Engineer: The serine of the Asp-Ser-Leu motif stands out at this site, since acyl carrier proteins normally carry their phosphopantetheine arm there. Our target is the acyl carrier protein of Candidatus Mesenet, and the binder is an antibody Fv, numbered sequentially along each chain.

Target: MAELDAMNESIESRVKEIISNQFKKDINQLSASSTFNDLGADSLDTVEVIMAVEDAFGISISDDDAQKMQNLGDIVKYIEHKSN

Starting design: VH: DVQLQESGPSLVKPSQTLSLTCSVTGDSLKSGSLSWIRKFPGNRLEYMGFVSQKGYTYYNPSLKSRISITRDTSKNQYYLDLNSVTTEDTATYYCANLSLKYWGQGTLVTVSA VL: DIVLTQSPATLSVTPGNSVSLSCRASQSIGNNLHWYQQKSHESPRLLIKYASELESGIPSRFSGSGSGTDFTLSINSVETEDFGMYFCQQSKVLPLTFGGGTKLEIK

Analyst: All structures and binding effects here are computed with a model, not measured.

Engineer: Heavy-chain Phe50 rests against target Val47, while light-chain Asn32 and Leu94 meet target Asp42 and Ser43, the motif serine. Should I prioritize heavy-chain phenylalanine 50 to isoleucine with light-chain asparagine 32 to glutamine and leucine 94 to glycine?

Analyst: No, predicted binding falls far below that of the parent, meaning the best design so far. No reliable pose emerges. Shrinking two hydrophobic side chains may remove needed packing.

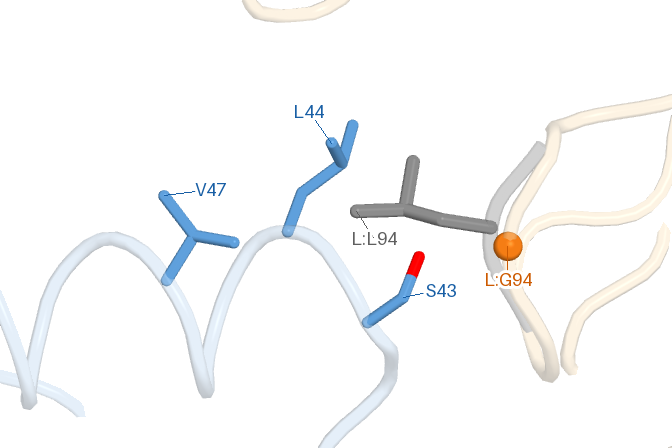
Light-chain leucine 94 to glycine is overlaid on the parent's pose near target Ser43, Leu44 and Val47, with old in gray, new in orange and target in blue. Here and below, any dashes link polar atoms that lie close in one sampled model; the text goes by what most predictions agree on, which may be fewer bonds.

Engineer: Heavy-chain Leu98 contacts target Leu44 and Glu48; light-chain Lys92 hydrogen-bonds to target Asn37 and Ser43. Is heavy-chain leucine 98 to glutamine with light-chain lysine 92 to serine a gain or a loss?

Analyst: A large predicted loss, with no dependable pose. Polar glutamine may suit target Leu44 poorly.

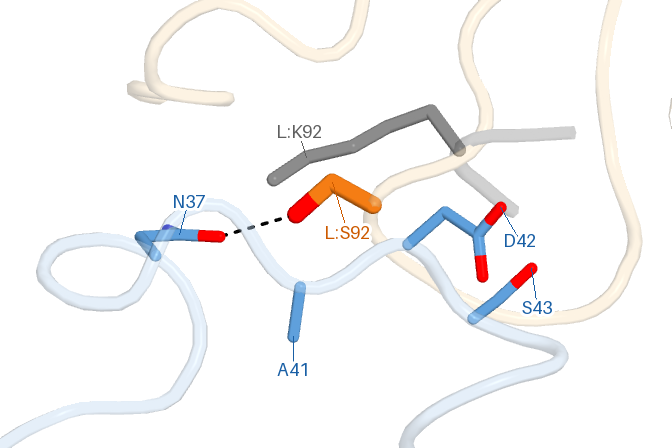
Light-chain lysine 92 to serine appears beside target Asn37 and Ser43.

Engineer: Light-chain Ser91 hydrogen-bonds to target Asp42 and Ser43, and light-chain Leu96 touches target Leu44. Can I order serine 91 to glutamate with leucine 96 to asparagine without risking binding?

Analyst: No, binding is expected to drop sharply. The pose is uncertain, but glutamate could repel target Asp42, and asparagine gives up hydrophobic surface.

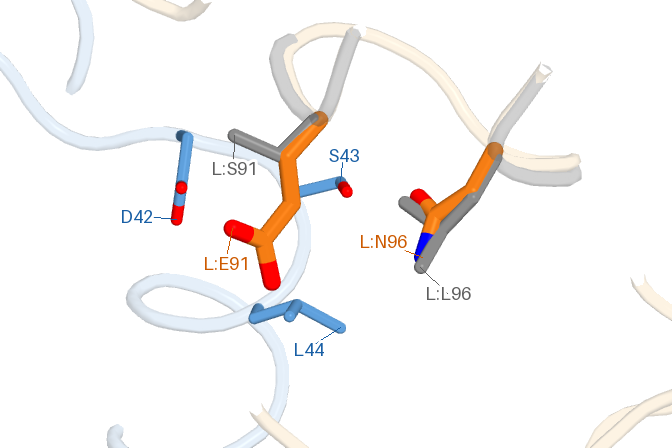
Light-chain serine 91 to glutamate and leucine 96 to asparagine are overlaid on the parent's pose near target Asp42, Ser43 and Leu44.

Engineer: Light-chain Asn32 and Ser91 both contact target Asp42. True or false: asparagine 32 to glutamate with serine 91 to arginine weakens binding.

Analyst: True, and greatly, in the prediction. No convincing pose remains. Arginine may be too large here, and glutamate brings like charge toward target Asp42.

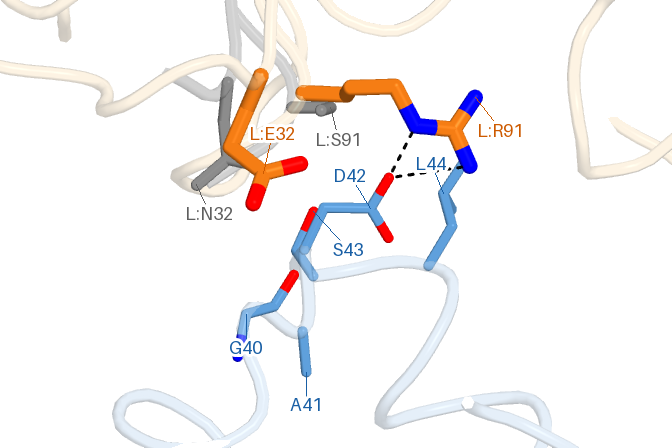
Light-chain serine 91 to arginine and asparagine 32 to glutamate appear near target Asp42 and Ser43.

Engineer: Heavy-chain Ser52 touches target Met51, heavy-chain Tyr56 grazes target Glu54, and light-chain Lys92 bonds to target Asn37 and Ser43. Assume serine 52 to lysine, tyrosine 56 to serine and lysine 92 to glutamine. Is binding predicted to drop?

Analyst: No, it is predicted to rise, and this mutant becomes the parent. Heavy-chain Lys52 still meets target Met51, while heavy-chain Ser56 has no steady partner. Light-chain Gln92 keeps only the backbone bond to target Ser43, and light-chain Tyr50 loses its bond to target Asp42. These contacts do not explain the gain.

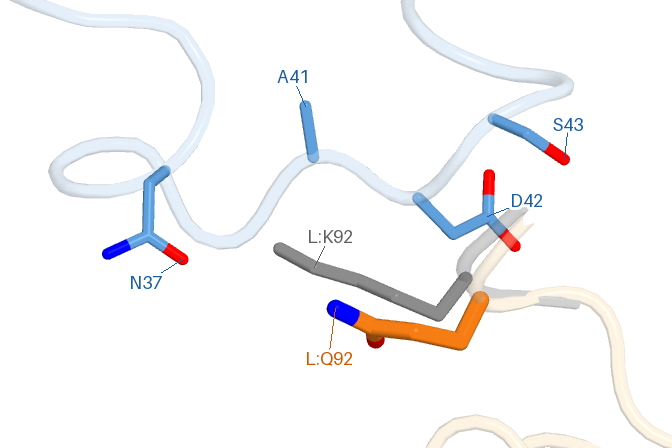
Light-chain lysine 92 to glutamine is shown with target Asn37 and Ser43.

Engineer: Heavy-chain Ser31 and Lys52 lie against target Met51; light-chain Gln92 holds that backbone bond. Should I prioritize heavy-chain serine 31 to isoleucine and lysine 52 to serine, plus light-chain glutamine 92 to arginine?

Analyst: No, predicted binding falls. Light-chain Arg92 recovers the bond to target Asn37, but both heavy-chain positions largely let go of target Met51, which may cost more.

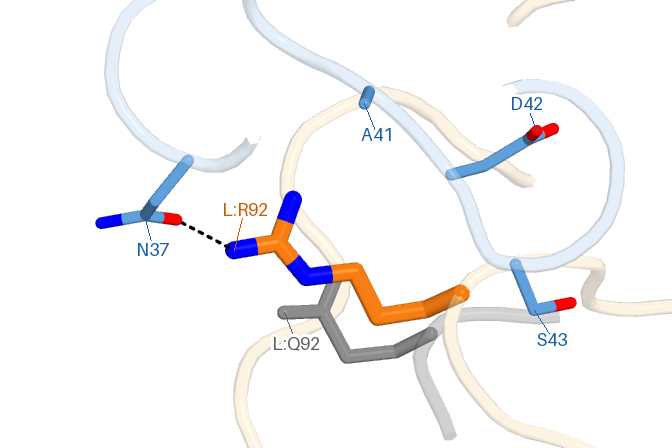
Light-chain glutamine 92 to arginine appears beside target Asn37 and Ser43.

Engineer: Heavy-chain Lys54 only brushes target Glu54, Asp55 and Ile59, and heavy-chain Lys101 has no stable target contact. Is lysine 54 to arginine with lysine 101 to glutamate a gain or a loss?

Analyst: A predicted gain, and both changes carry forward. Heavy-chain Arg54 lies against target Glu54 and hydrogen-bonds to the target backbone at Gly58 and Ile59. Heavy-chain Lys52 gains a bond to target Ile61, and light-chain Tyr50 regains target Asp42. Arginine's broad, hydrogen-donating tip plausibly helps, though heavy-chain Glu101, still without contacts, could contribute indirectly.

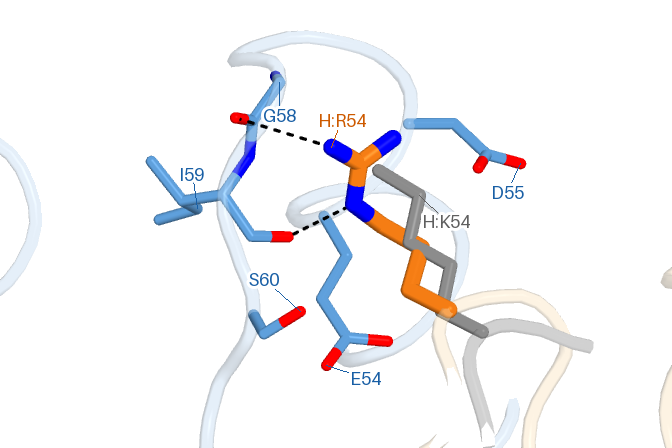
Heavy-chain lysine 54 to arginine is shown with target Glu54, Gly58 and Ile59.

Engineer: Heavy-chain Phe50, Ser56 and Tyr58 now meet target Val47, the Ile61 backbone and Asp63, respectively. Can I safely order phenylalanine 50 to aspartate, serine 56 to threonine and tyrosine 58 to proline?

Analyst: No, computed binding drops steeply, leaving no trustworthy pose. Burying charge against valine is probably costly, and proline may distort the binder's backbone.

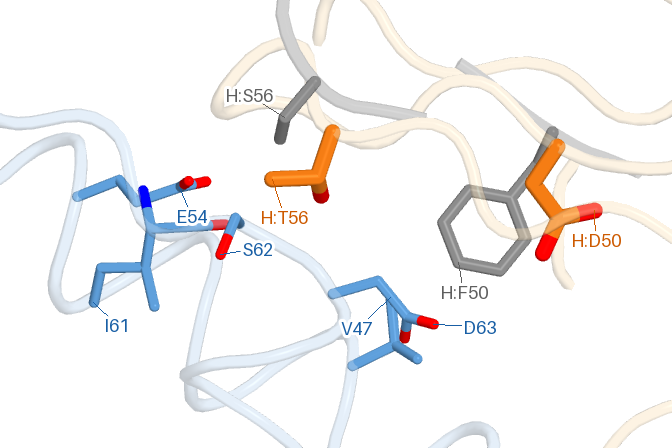
Heavy-chain serine 56 to threonine and phenylalanine 50 to aspartate are overlaid on the parent's pose near target Val47 and Ile61.

Engineer: Heavy-chain Phe50 and Leu98, with light-chain Leu96, cover target Leu44 and Val47. True or false: phenylalanine 50 to glutamate, leucine 98 to phenylalanine and leucine 96 to isoleucine together weaken binding.

Analyst: True, by a wide predicted margin. The complex cannot be placed reliably. Added charge and altered shapes probably disrupt this hydrophobic cluster.

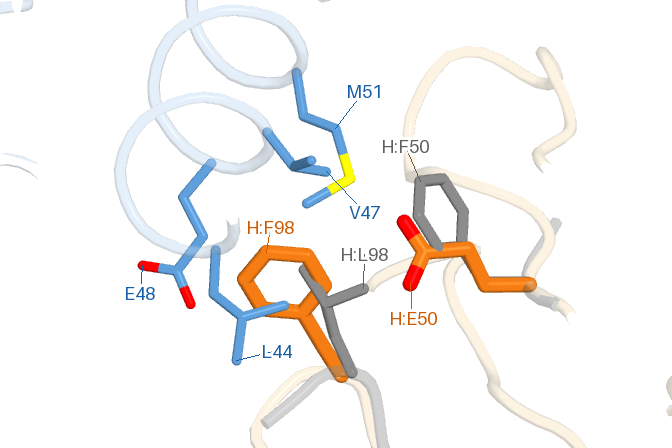
Heavy-chain leucine 98 to phenylalanine and phenylalanine 50 to glutamate are overlaid on the parent's pose near target Leu44 and Val47.

Engineer: Heavy-chain Arg54 bonds to target Gly58 and Ile59, and light-chain Tyr50 to target Asp42. Assume arginine 54 to aspartate and tyrosine 50 to phenylalanine. Does predicted binding drop?

Analyst: Yes, it is predicted to drop heavily. Heavy-chain Asp54 sits near the like-charged target Glu54, which loses its salt bridge to heavy-chain Lys52. Light-chain Phe50 lacks the hydroxyl for bonding to target Asp42. Either could hurt.

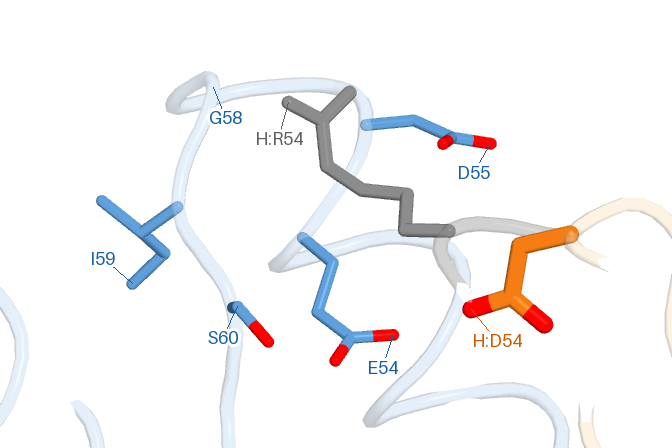
Heavy-chain arginine 54 to aspartate appears near target Glu54 and Asp55.

Engineer: Heavy-chain Lys52 engages target Met51, Glu54 and Ile61. Light-chain Ser91 contacts target Asp42 through Leu44, and light-chain Leu94 touches target Ser43. Should I prioritize lysine 52 to phenylalanine, serine 91 to threonine and leucine 94 to isoleucine?

Analyst: No, modelled binding is far weaker, with no settled pose. Phenylalanine cannot form lysine's salt bridge, and branching near the light-chain backbone may crowd the motif.

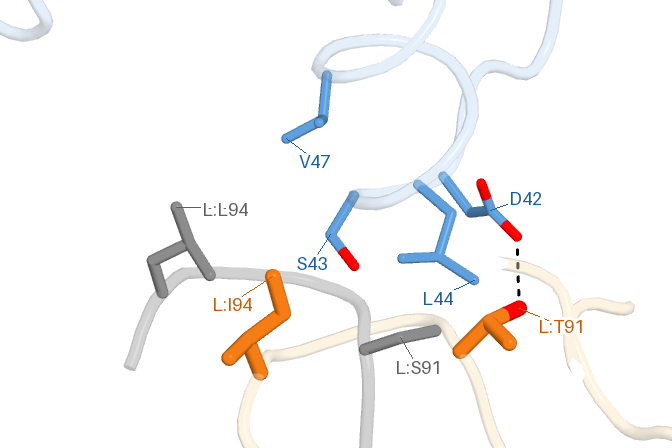
Light-chain serine 91 to threonine and leucine 94 to isoleucine are shown with target Asp42, Ser43 and Leu44.

Engineer: Heavy-chain Ser31 touches target Met51, heavy-chain Leu98 target Leu44 and Val47, and light-chain Asn32 target Asp42. Are serine 31 to tyrosine, leucine 98 to isoleucine and asparagine 32 to tyrosine a gain or a loss?

Analyst: Seemingly neither; the prediction is a wash, so the parent stays. Heavy-chain Tyr31 adds target Ala52 and Asp55, heavy-chain Ile98 shifts to target Met51, and light-chain Tyr32 bonds to the target Gly40 backbone. Losses elsewhere, including light-chain Tyr50's bond to target Asp42, may offset the additions.

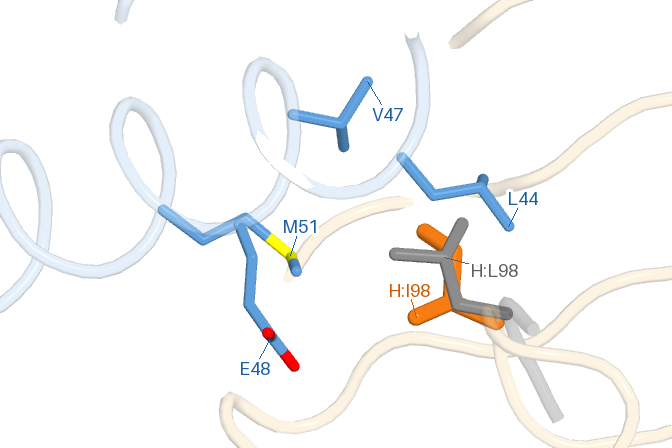
Heavy-chain leucine 98 to isoleucine appears among target Leu44, Val47 and Met51.

Engineer: Heavy-chain Leu98 sits against target Leu44 and Val47; light-chain Tyr50 bonds to target Asp42. Can I order leucine 98 to tryptophan with tyrosine 50 to valine without losing binding?

Analyst: No, a large drop is expected. Tryptophan additionally reaches target Glu48 and Met51, but heavy-chain Ser33 loses that methionine and the valine has no steady partner. Crowding or the missing hydroxyl may outweigh the extra contacts.

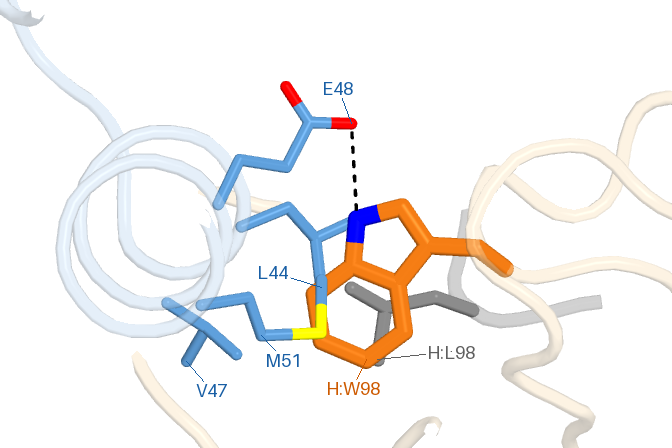
Heavy-chain leucine 98 to tryptophan is shown with target Leu44, Glu48 and Met51.

Engineer: Heavy-chain Gln53 skims target Asp55, heavy-chain Ser56 bonds to target Ile61, and light-chain Ser91 holds the motif. True or false: glutamine 53 to asparagine, serine 56 to tryptophan and serine 91 to asparagine weaken binding.

Analyst: True, predicted binding is much poorer, and the pose is unresolved. Either serine may occupy a space too tight for its replacement.

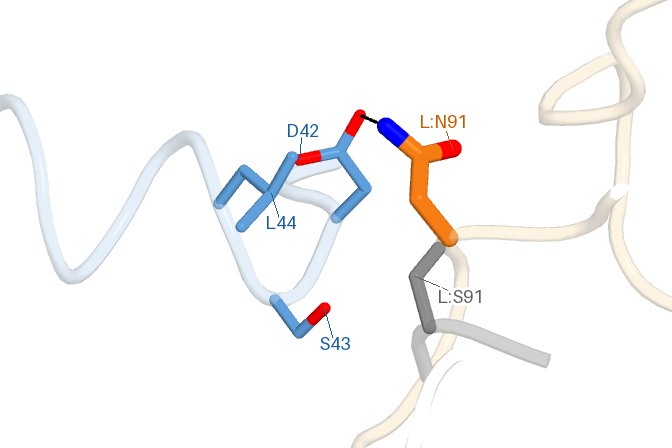
Light-chain serine 91 to asparagine appears beside target Asp42, Ser43 and Leu44.

Engineer: Heavy-chain Gln53 hardly reaches target Asp55, and light-chain Asn32 rests on target Asp42. Assume glutamine 53 to arginine and asparagine 32 to serine. Is binding predicted to drop?

Analyst: No, it is predicted to rise, making this the parent. Heavy-chain Arg53 forms a salt bridge with target Asp55 and bonds to the target Met51 backbone. Light-chain Ser32 hydrogen-bonds to target Asp42. Both plausibly complement these acids, though neither change is tested alone.

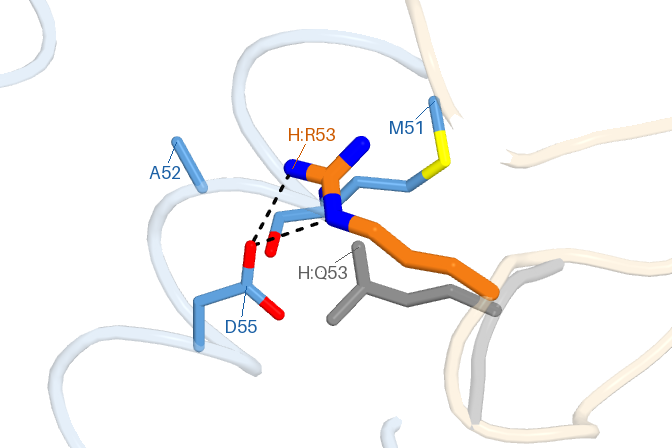
Heavy-chain glutamine 53 to arginine is shown with target Met51 and Asp55.

Engineer: Heavy-chain Leu98 now contacts target Leu44, Val47 and Glu48; light-chain Leu94 meets target Ser43. Should I prioritize leucine 98 to tyrosine with leucine 94 to serine?

Analyst: No, computed binding falls sharply. Tyrosine adds a bond to the target Leu44 backbone, but light-chain Ser94 scarcely reaches target Ser43, and heavy-chain Tyr58 loses target Asp63. The fit may suffer from added bulk at one spot and lost packing at the other.

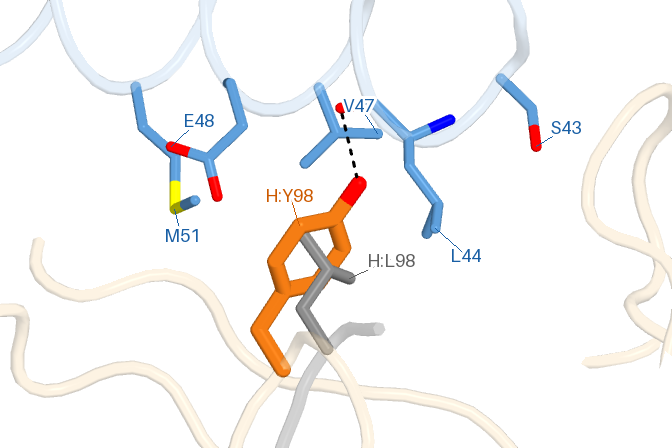
Heavy-chain leucine 98 to tyrosine appears among target Leu44, Val47 and Met51.

Engineer: Heavy-chain Ser33 touches target Met51, and light-chain Ser32 bonds to target Asp42. Is serine 33 to tyrosine with serine 32 to tyrosine a gain or a loss?

Analyst: A large predicted loss. Both rings touch the same partners, and light-chain Tyr32 bonds to target Gly40. However, light-chain Tyr50 loses target Asp42, and heavy-chain Arg53 loses its bond to target Met51. Light-chain Tyr32 is tolerated in an earlier mutant, so the cost may come from the heavy-chain ring or from surrendering the light-chain serine's bond.

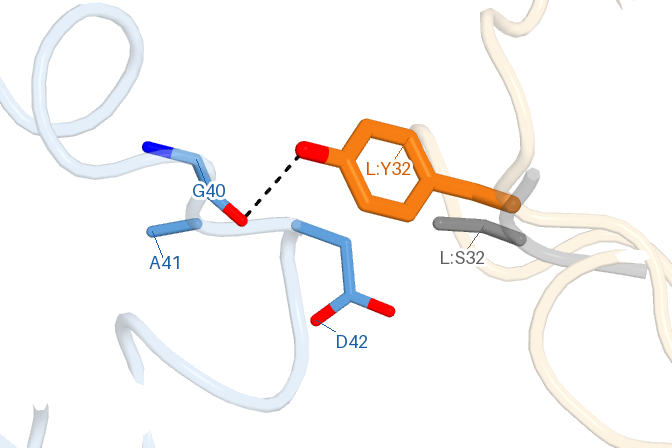
Light-chain serine 32 to tyrosine is shown with target Gly40 and Asp42.

Engineer: Heavy-chain Gly32 has no steady target contact, heavy-chain Ser33 meets target Met51, and light-chain Val93 grazes target Ser43. Can I safely order glycine 32 to lysine, serine 33 to isoleucine and valine 93 to isoleucine?

Analyst: Yes, predicted binding holds about steady, though the parent stays. Contacts at all three positions are essentially unchanged, which probably explains the tolerance.

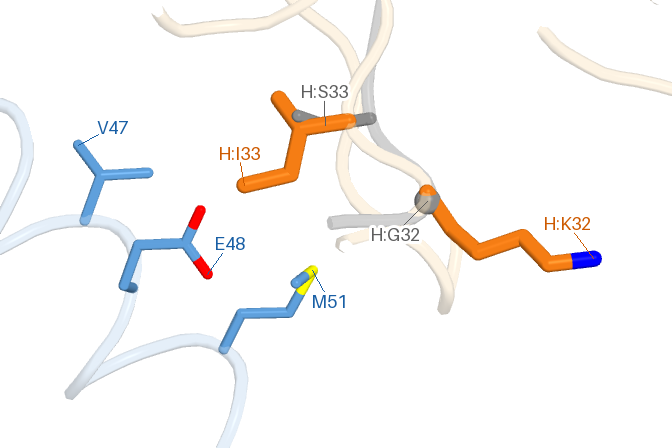
Heavy-chain serine 33 to isoleucine and glycine 32 to lysine appear with target Val47, Glu48 and Met51.

Engineer: Which design is best overall?

Analyst: The current parent, with a confidently modelled interface and far better predicted binding than the start. It carries heavy-chain Lys52, Arg53, Arg54, Ser56 and Glu101, plus light-chain Ser32 and Gln92.

Its sequence: VH: DVQLQESGPSLVKPSQTLSLTCSVTGDSLKSGSLSWIRKFPGNRLEYMGFVKRRGSTYYNPSLKSRISITRDTSKNQYYLDLNSVTTEDTATYYCANLSLEYWGQGTLVTVSA VL: DIVLTQSPATLSVTPGNSVSLSCRASQSIGNSLHWYQQKSHESPRLLIKYASELESGIPSRFSGSGSGTDFTLSINSVETEDFGMYFCQQSQVLPLTFGGGTKLEIK

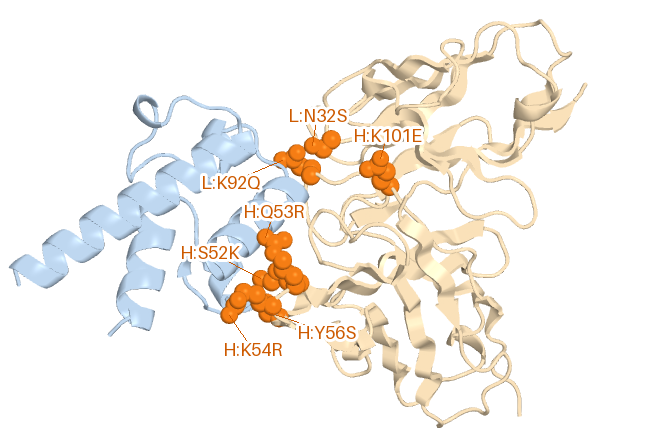
The final complex shows the target in pale blue and the binder in pale orange, with side chains that differ from the start as orange spheres.

Engineer: What does this target want from a binder?

Analyst: The changes come in groups, so individual preferences are inferred. Around target Asp42 and Ser43, the predictions favor hydroxyl donors: light-chain Ser32, Tyr50 and a small Ser91, with Leu94 alongside. Light-chain position 92 bonds through its backbone.

Over target Leu44 and Val47, they favor hydrophobic heavy-chain Phe50 and Leu98 with light-chain Leu96. Along target Met51, Glu54, Asp55 and the following loop, they favor long, positive heavy-chain Lys52, Arg53 and Arg54, supported by a small Ser56, to meet both the acids and the backbone.

They disfavor acidic residues facing the target's acids or hydrophobic patch, larger side chains at light-chain 91, and aromatic rings at heavy-chain 98, even when those add contacts.